# Mutating an antibody Fv against the chaperone NapD

Target, the chaperone NapD from Rhizobium: MVDAPAVWHISSAVVVAHPARAVEVAATIARFPDVEVHAVSGSKIVIVIEGERLGALGDRLIEISALAGVVSANMVFEQTMPQENTP

Starting Fv (chains numbered sequentially and prefixed H: and L:, with target residues unprefixed): VH: EVQLVESGGDLVKPGGSLKLSCAASGFTFSEYDMSWVRQTPDKRLEWVATISYNGLQQYYPDTVKGRFTISRDNAKNTLYLQMSSLKSEDTAMYYCTRLHTEDGVPTDDFDYWGQGTSVTVSS VL: NIMMTQSPSSLAVSAGEKVTMNCKSSQSLVQKITGKNFLAWYQQKPGQSPKLLIYWASTRYSGVPDRFTGSGSGTDFTLTISSVQTEDLAVYYCHQSLRFDQLTFGGGTKLEIK

Here is the predicted structure of the unmutated complex.
């Protein structure tokens, strides 16, 4: 039987934080299970969120935007792809 | 001054259900993430569930995911744990815990613990 | 899941002696962004709930005596009690909190006072 591919969603986002709190905010964001912090530069934090359900990515961005020290959190790129080889 | 008081622990049969409560006082409950941690009879500690301060995010280990639901009522300063499909492995002392923050950053370390409420799952 | 192994499982010392106990994780607990190790130590005296002693590997929680020192980084961590007091009789647990959905404890080290 040929594998039916599951779908996988990847979003990149830019989180804008108060500059004095950017490292603190990035540290909190990095602890979310579905998030990787790719860069921190001044007030800007570049993140990648990924998972099986697109709604979960949106929910995570809403939670990040509500963190203390966050000015905004905006998706800048989104991709959906088939997931190779089931475990 | 910070107080966490658990209740609702009981003897239940396998497959049964139970709802634990934790009354919080001495701090602004709605500002803190909260957790349940259990201690099994062999004295091992196991994290059970975490809920964010606003109740919008919940986290569970695989051992209880789908069977346990953490919730909170910020108007009543109360944390809950709804347990279902209980197994003998769920026998433990259940602690209500507050997550520590440092300068507004969560450390996810449990800085206050209640006295615990005992749950026994036995046929 | 990140496995946490504590050693020894138990030890007994006389009051005033120095005690060292170890905690090892199966993965690094360093968060690269901050350089912080997400490792905590808890004390549980007989008949009591656990109490937080140390967080971020080496930061004492409020009210914890100076004789308790946390050290180590990455995968290897140590709790040291420089001069053990009789009230330090307890089980000591290490705990990792690197990600919000994976919180694990070590099996504990039981400290007895001769």
């Amino acid at each position: 039987m040929v594998d039916a591919p599951a779908v996988w969603h990847i979003s990149s986002a830019v989180v804008v934080a108060h500059p004095a709190r950017a490292v603190e905010v990035a540290a909190t964001i990095a602890r979310f299970p579905d998030v990787e912090v790719h860069a921190v530069s001044g007030s800007k934090i570049v993140i990648v969120i990924e998972g099986e359900r697109l709604g979960a990515l949106g929910d995570r961005l809403i939670e990040i935007s509500a963190l203390a020290g966050v000015v905004s959190a905006n998706m800048v790129f989104e991709q959906t792809m088939p997931q190779e080889n089931t475990p | 001054e910070v107080q966490l008081v658990e209740s609702g622990g009981d003897l239940v049969k396998p497959g049964g259900s139970l709802k634990l409560s934790c009354a919080a006082s001495g701090f602004t409950f709605s500002e803190y993430d909260m957790s349940w941690v259990r201690q099994t009879p062999d004295k091992r500690l196991e994290w059970v569930a975490t809920i964010s301060y606003n109740g919008l995010q919940q986290y569970y280990p695989d051992t209880v995911k789908g069977r346990f639901t953490i919730s909170r009522d910020n108007a009543k300063n109360t944390l809950y744990l709804q347990m279902s499909s209980l197994k003998s492995e769920d026998t433990a002392m259940y602690y209500c815990t507050r997550l520590h923050t440092e300068d507004g950053v969560p450390t996810d370390d449990f800085d206050y613990w209640g006295q615990g409420t005992s749950v026994t799952v036995s046929s | 899941n990140i496995m946490m192994t504590q050693s020894p499982s138990s030890l007994a010392v006389s009051a005033g002696e120095k005690v060292t106990m170890n905690c090892k994780s199966s993965q690094s607990l360093v968060q690269k962004i901050t350089g912080k190790n997400f490792l905590a130590w808890y004390q549980q005296k007989p008949g009591q709930s656990p109490k937080l002693l140390i967080y971020w590997a080496s930061t004492r929680y409020s009210g914890v005596p100076d004789r308790f020192t946390g050290s180590g980084s990455g995968t290897d961590f140590t709790l040291t009690i420089s001069s053990v007091q009789t009230e330090d009789l307890a089980v000591y647990y290490c705990h990792q909190s690197l990600r919000f959905d994976q919180l694990t404890f070590g099996g504990g080290t039981k400290l007895e006072i001769k």

All structures and binding outcomes here were predicted computationally, and none was measured.

Round 1. The starting design received H:T107D, L:S97E and L:R99D. H:Thr107 had grazed Arg31, and the L:Ser97 backbone had hydrogen-bonded to it. L:Arg99 had lain against Arg31, paired with Glu36 and bonded to the backbones of Ala30, Phe32 and Val35. Predicted binding was greatly reduced, and no reliable complex emerged. An acid facing Glu36 and backbone carbonyls may have been repelled.

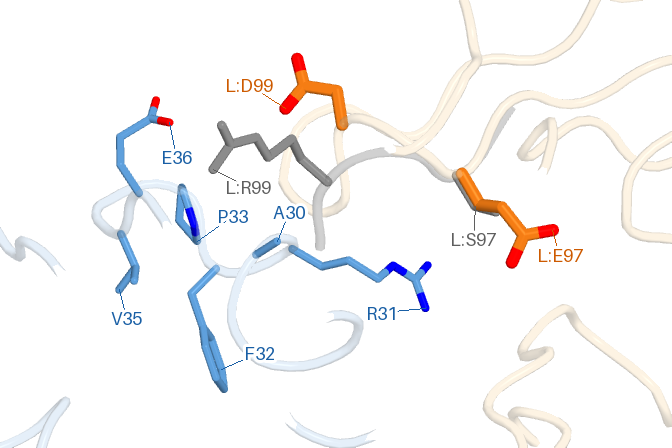
L:R99D and L:S97E overlaid on the earlier pose near Arg31 and Glu36, with old side chains gray, new ones orange and target residues blue. Only one of the repeated predictions is pictured each time, with dashes for its possible hydrogen bonds; some don't hold up in repeat predictions, and the text doesn't count them.

Round 2. L:Q31R and L:S97Y, also made in the starting design, replaced hydrogen-bonding partners of Ala27 and Arg31, respectively. The pair sharply reduced predicted binding. The Fv could not be placed with confidence, perhaps because of added bulk and positive charge near Arg31.

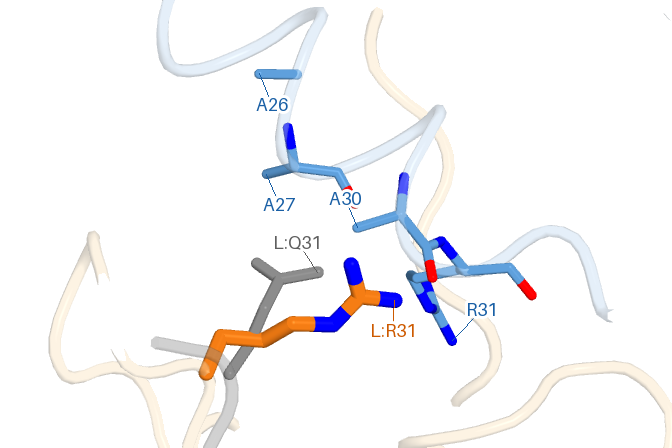
L:Q31R overlaid on the earlier pose beside Ala27 and Arg31.

Round 3. L:F38Y altered a ring resting on Arg31, and L:Q102K a residue without lasting target contact. Predicted binding improved, making this the current lead. L:Tyr38 still met Arg31, and L:Lys102 stayed free. The benefit may have been indirect: H:Leu56, H:Asp103 and H:Pro106 reached Ile62, Arg21 and Thr28, although H:Asp108 lost its salt bridge to Arg31.

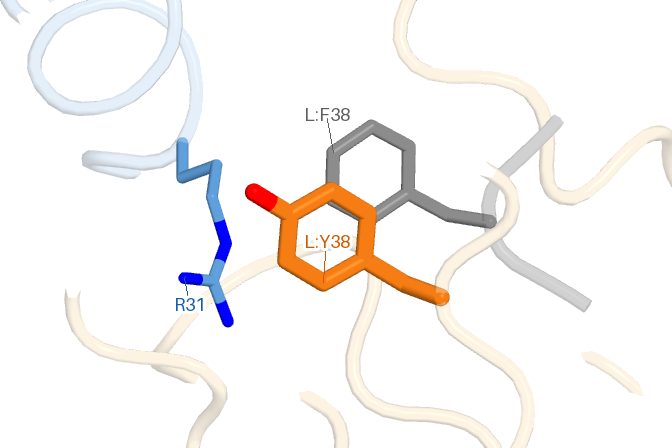
L:F38Y beside Arg31.

Round 4. H:Q57S shortened a glutamine that bonded to Arg60 and leaned on Glu63, while L:T34N replaced a threonine against Ala27. With predicted binding greatly improved, both were carried forward. H:Ser57 hydrogen-bonded to Arg60 and Glu63, L:Asn34 bonded to Glu24, and L:Lys36 gained a salt bridge to Glu24. Short polar groups probably suited these charged helix faces.

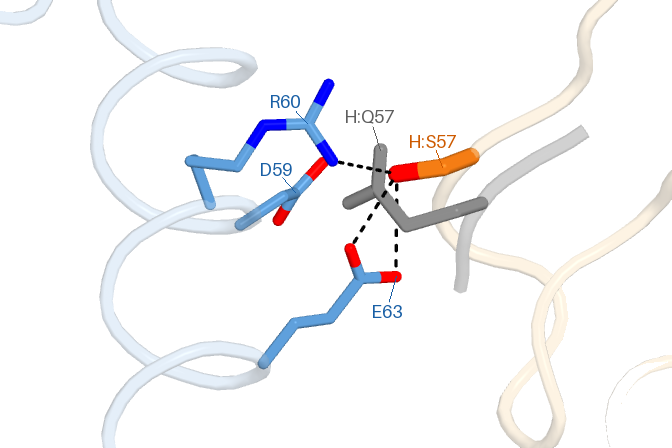
H:Q57S with Asp59, Arg60 and Glu63.

Round 5. H:V105A trimmed a side chain touching Glu24, and H:T107S a residue whose backbone bonded to Arg31. Predicted binding was reduced. H:Ala105 still reached Glu24, but H:Ser107 only brushed Arg31, and the H:Asp103 salt bridge to Arg21 disappeared. The smaller residues may have seated the loop less firmly.

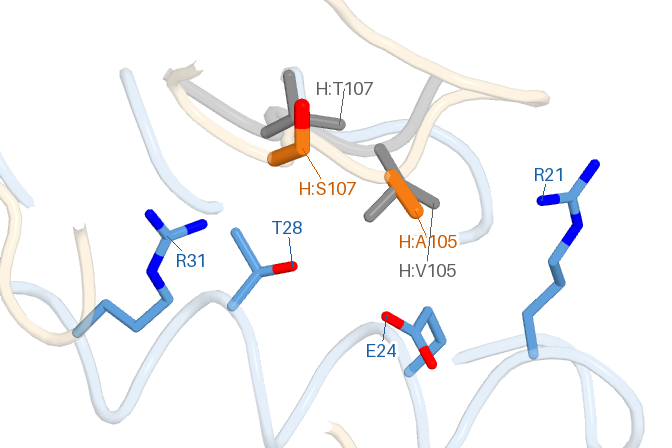
H:V105A and H:T107S near Glu24 and Arg31.

Round 6. H:V105G and L:N34L changed neighbors of Glu24, and L:S97G a backbone partner of Arg31. Together they greatly reduced predicted binding. L:Gly97 kept the backbone bond, but H:Gly105 scarcely reached Glu24 and L:Leu34 touched only Ala27. Losing both packing and a hydrogen bond at Glu24 probably contributed, as may glycine's flexibility.

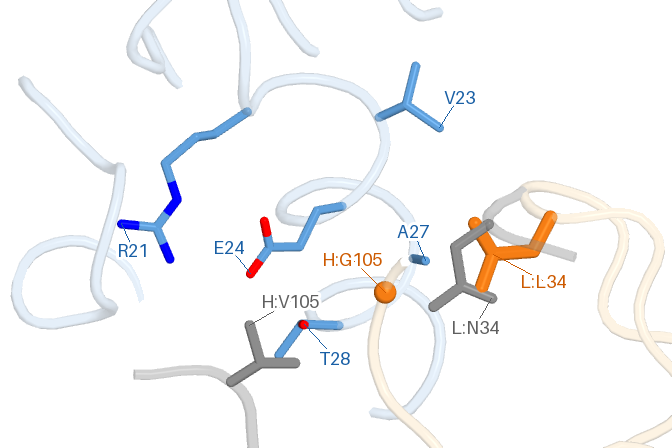
L:N34L and H:V105G around Glu24 and Ala27.

Round 7. H:N54R, H:Y59T and H:P106E came next. H:Asn54 had skimmed Ile62 and Glu63, H:Tyr59 had engaged Pro33 and Arg60, and H:Pro106 had met Thr28 and Arg31. Predicted binding was much reduced. H:Arg54 reached Ala66, but H:Thr59 lost steady contact and H:Glu106 kept only the backbone bond to Arg31. Removing the two rings likely cost useful packing.

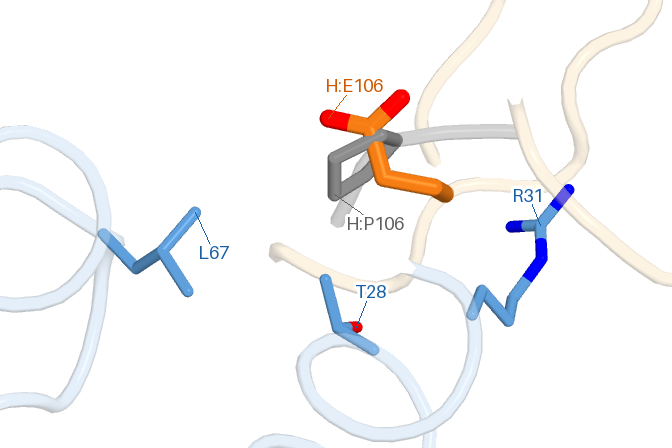
H:P106E with Thr28, Arg31 and Leu67.

Round 8. H:S57E replaced the serine bridging Arg60 and Glu63, and L:L98I a leucine whose backbone bonded to Arg31. The result was strongly reduced predicted binding. H:Glu57 formed a salt bridge with Arg60 but sat close to Glu63, while L:Ile98 lost the backbone bond. Repulsion between the glutamates plausibly offset the new pairing.

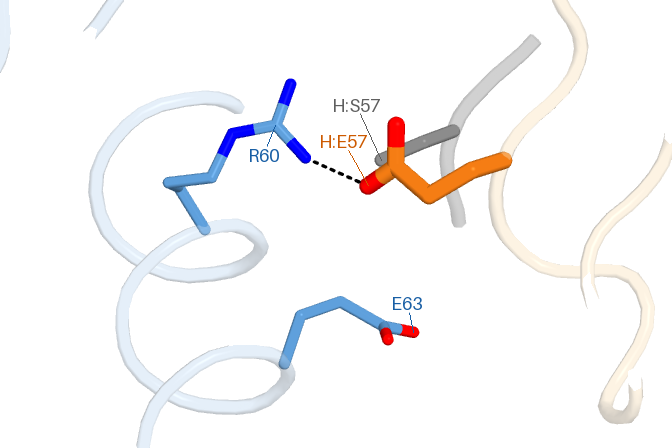
H:S57E beside Arg60 and Glu63.

Round 9. H:G104Q enlarged a glycine that grazed Ala68, and L:D101V replaced an aspartate against Pro33. Predicted binding was greatly reduced. H:Gln104 met Ala68 and bonded to Arg21 through its backbone, and L:Val101 retained Pro33. The cost may have lain elsewhere, as H:Ser52 released Glu63 and H:Leu56 left Asp59 and Ile62.

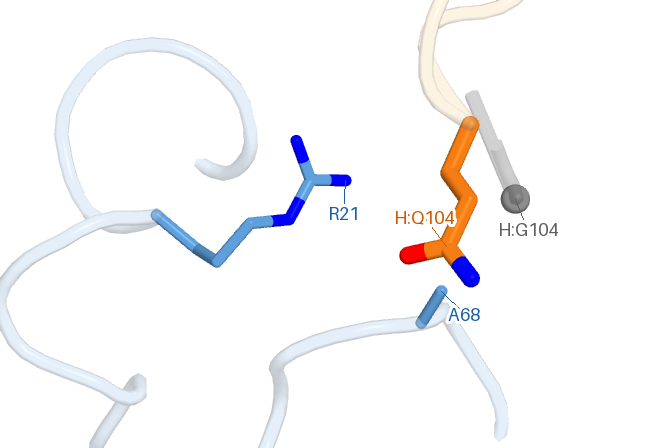
H:G104Q with Arg21 and Ala68.

Round 10. H:N54T, H:V105L and L:Q31V changed residues that had, respectively, skimmed Ile62 and Glu63, touched Glu24 and rested on Ala27. These mutations improved predicted binding and entered the current lead. H:Thr54 hydrogen-bonded to Glu63, H:Leu105 spanned Glu24, Val25, Leu67 and Ala68, and L:Val31 added contact with Arg31. Broader nonpolar packing and the new bond could each have helped.

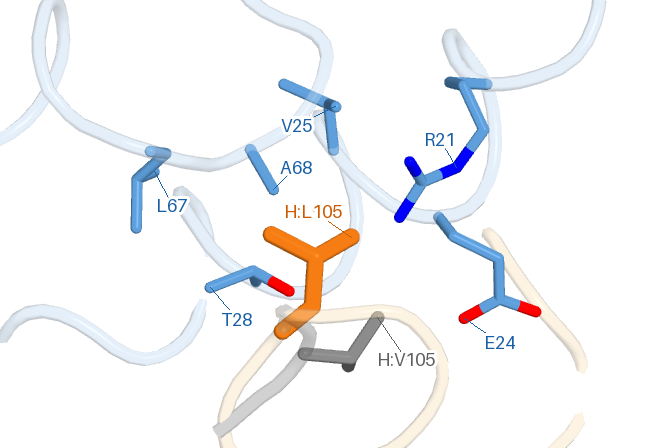
H:V105L among Glu24, Val25, Leu67 and Ala68.

Round 11. H:G104V and L:D101N again replaced the glycine near Ala68 and the aspartate on Pro33. Predicted binding was reduced. H:Val104 settled against Ala68 and L:Asn101 stayed on Pro33, so the contacts did not explain the decline.

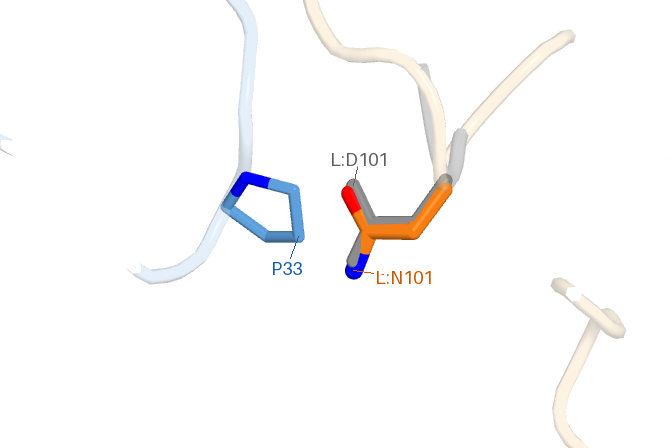
L:D101N beside Pro33.

Round 12. H:Y53K replaced a tyrosine bonded to the Ala66 backbone, H:L99D a leucine without stable target contact, and H:D108G an aspartate brushing Arg31. Improved predicted binding made this variant the current lead. H:Lys53 kept the bond and also lay against Ala66, H:Thr54 packed against Glu63, and the other mutated sites gained nothing. A closer fit along this helix may have been responsible.

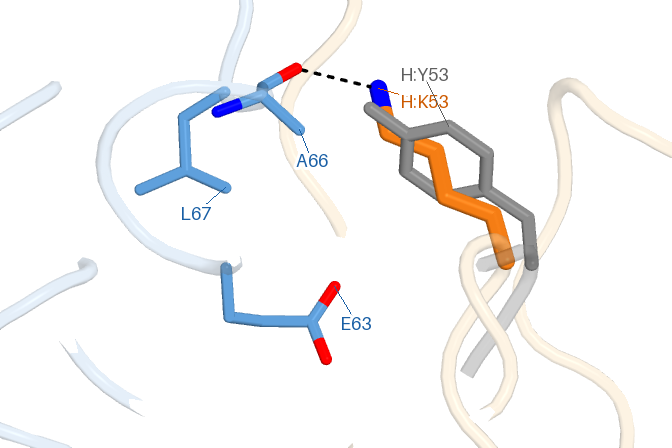
H:Y53K with Glu63, Ala66 and Leu67.

Round 13. H:G104S, L:I33M and L:Y38I altered the glycine near Ala68, an isoleucine covering Val23, Ala26, Ala27 and Val37, and the ring on Arg31. Predicted binding was essentially unchanged, so the current lead stood. L:Met33 additionally reached Val40 and the other new residues preserved existing contacts, but H:Pro106 lost its bond to Arg31. Gains and losses may have cancelled.

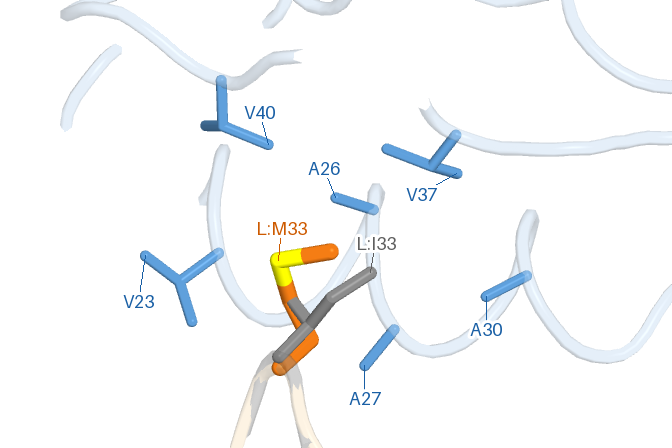
L:I33M near Val23, Ala26, Val37 and Val40.

Round 14. H:S57N changed the serine linking Arg60 and Glu63, and H:G104P the glycine beside Ala68. They left predicted binding about the same and were not kept. H:Asn57 bonded only to Glu63, and H:Pro104 rested on Ala68. New packing of H:Tyr59 against Arg60 perhaps compensated for the bond lost there.

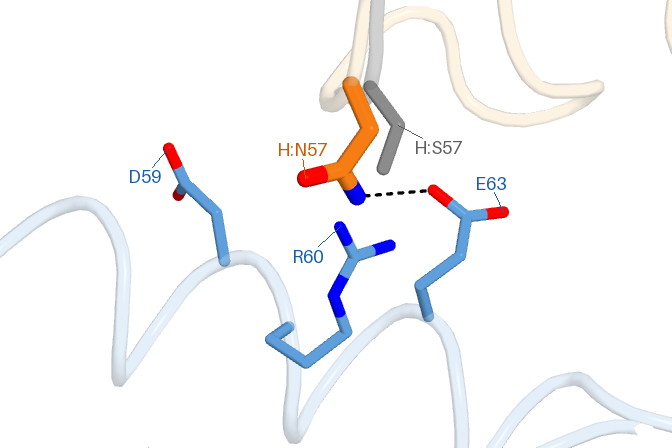
H:S57N with Asp59, Arg60 and Glu63.

Round 15. L:R99N removed an arginine that touched Arg31 and bonded to the Ala30, Phe32 and Pro33 backbones, while L:D101S changed another neighbor of Pro33. Predicted binding held roughly steady, and the current lead remained. Both new residues simply lay against Pro33, suggesting that the arginine's bonds were dispensable by this stage.

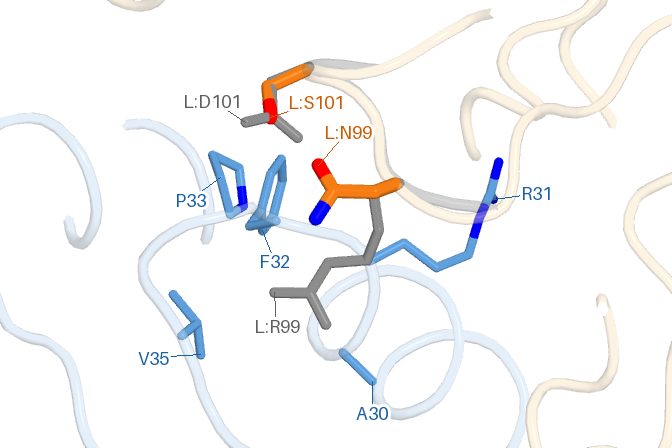
L:R99N and L:D101S beside Ala30, Arg31, Phe32 and Pro33.

Round 16. H:G104N, near Ala68, accompanied L:Y38F and L:L98F, at sites meeting Arg31 through side chain and backbone, respectively. Predicted binding was about unchanged, and none was adopted. These contacts all persisted, probably because phenylalanine preserved the ring at one site and the other bonded through its backbone.

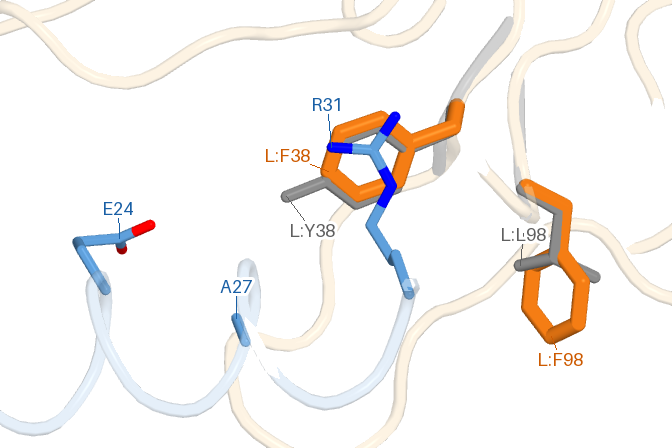
L:Y38F and L:L98F with Glu24, Ala27 and Arg31.

The best design came from round 12 and also carried the mutations of rounds 3, 4 and 10. Its predicted binding was greatly improved over the start.

Final Fv: VH: EVQLVESGGDLVKPGGSLKLSCAASGFTFSEYDMSWVRQTPDKRLEWVATISKTGLSQYYPDTVKGRFTISRDNAKNTLYLQMSSLKSEDTAMYYCTRDHTEDGLPTGDFDYWGQGTSVTVSS VL: NIMMTQSPSSLAVSAGEKVTMNCKSSQSLVVKINGKNYLAWYQQKPGQSPKLLIYWASTRYSGVPDRFTGSGSGTDFTLTISSVQTEDLAVYYCHQSLRFDKLTFGGGTKLEIK

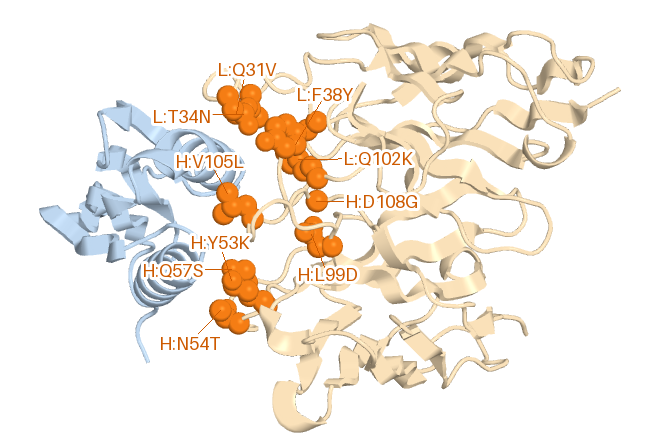
The final complex, with NapD pale blue, the Fv pale orange and side chains differing from the start as orange spheres.

The predictions favored a binder that surrounded Arg31 with backbone hydrogen bonds, from H:Pro106, H:Thr107 and L:Ser97 through L:Phe100. Around Arg60 and Glu63 they favored short, neutral hydrogen-bonding side chains (H:Ser52, H:Thr54 and H:Ser57), flanked by the H:Tyr59 ring and by H:Lys53 at Ala66. Glu24 suited polar or positive partners, L:Asn34 and L:Lys36. Nonpolar patches suited aliphatic side chains: H:Leu105 at Val25 and Leu67, H:Leu56 at Ile62, and L:Val31 and L:Ile33 around Ala27.

Because mutations always came in groups, individual effects remain inferences. The predictions disfavored combinations that put an acid at H:57 or L:99, shrank H:105, replaced L:Ser97, made L:34 nonpolar, or removed the rings of H:Tyr59 and H:Pro106.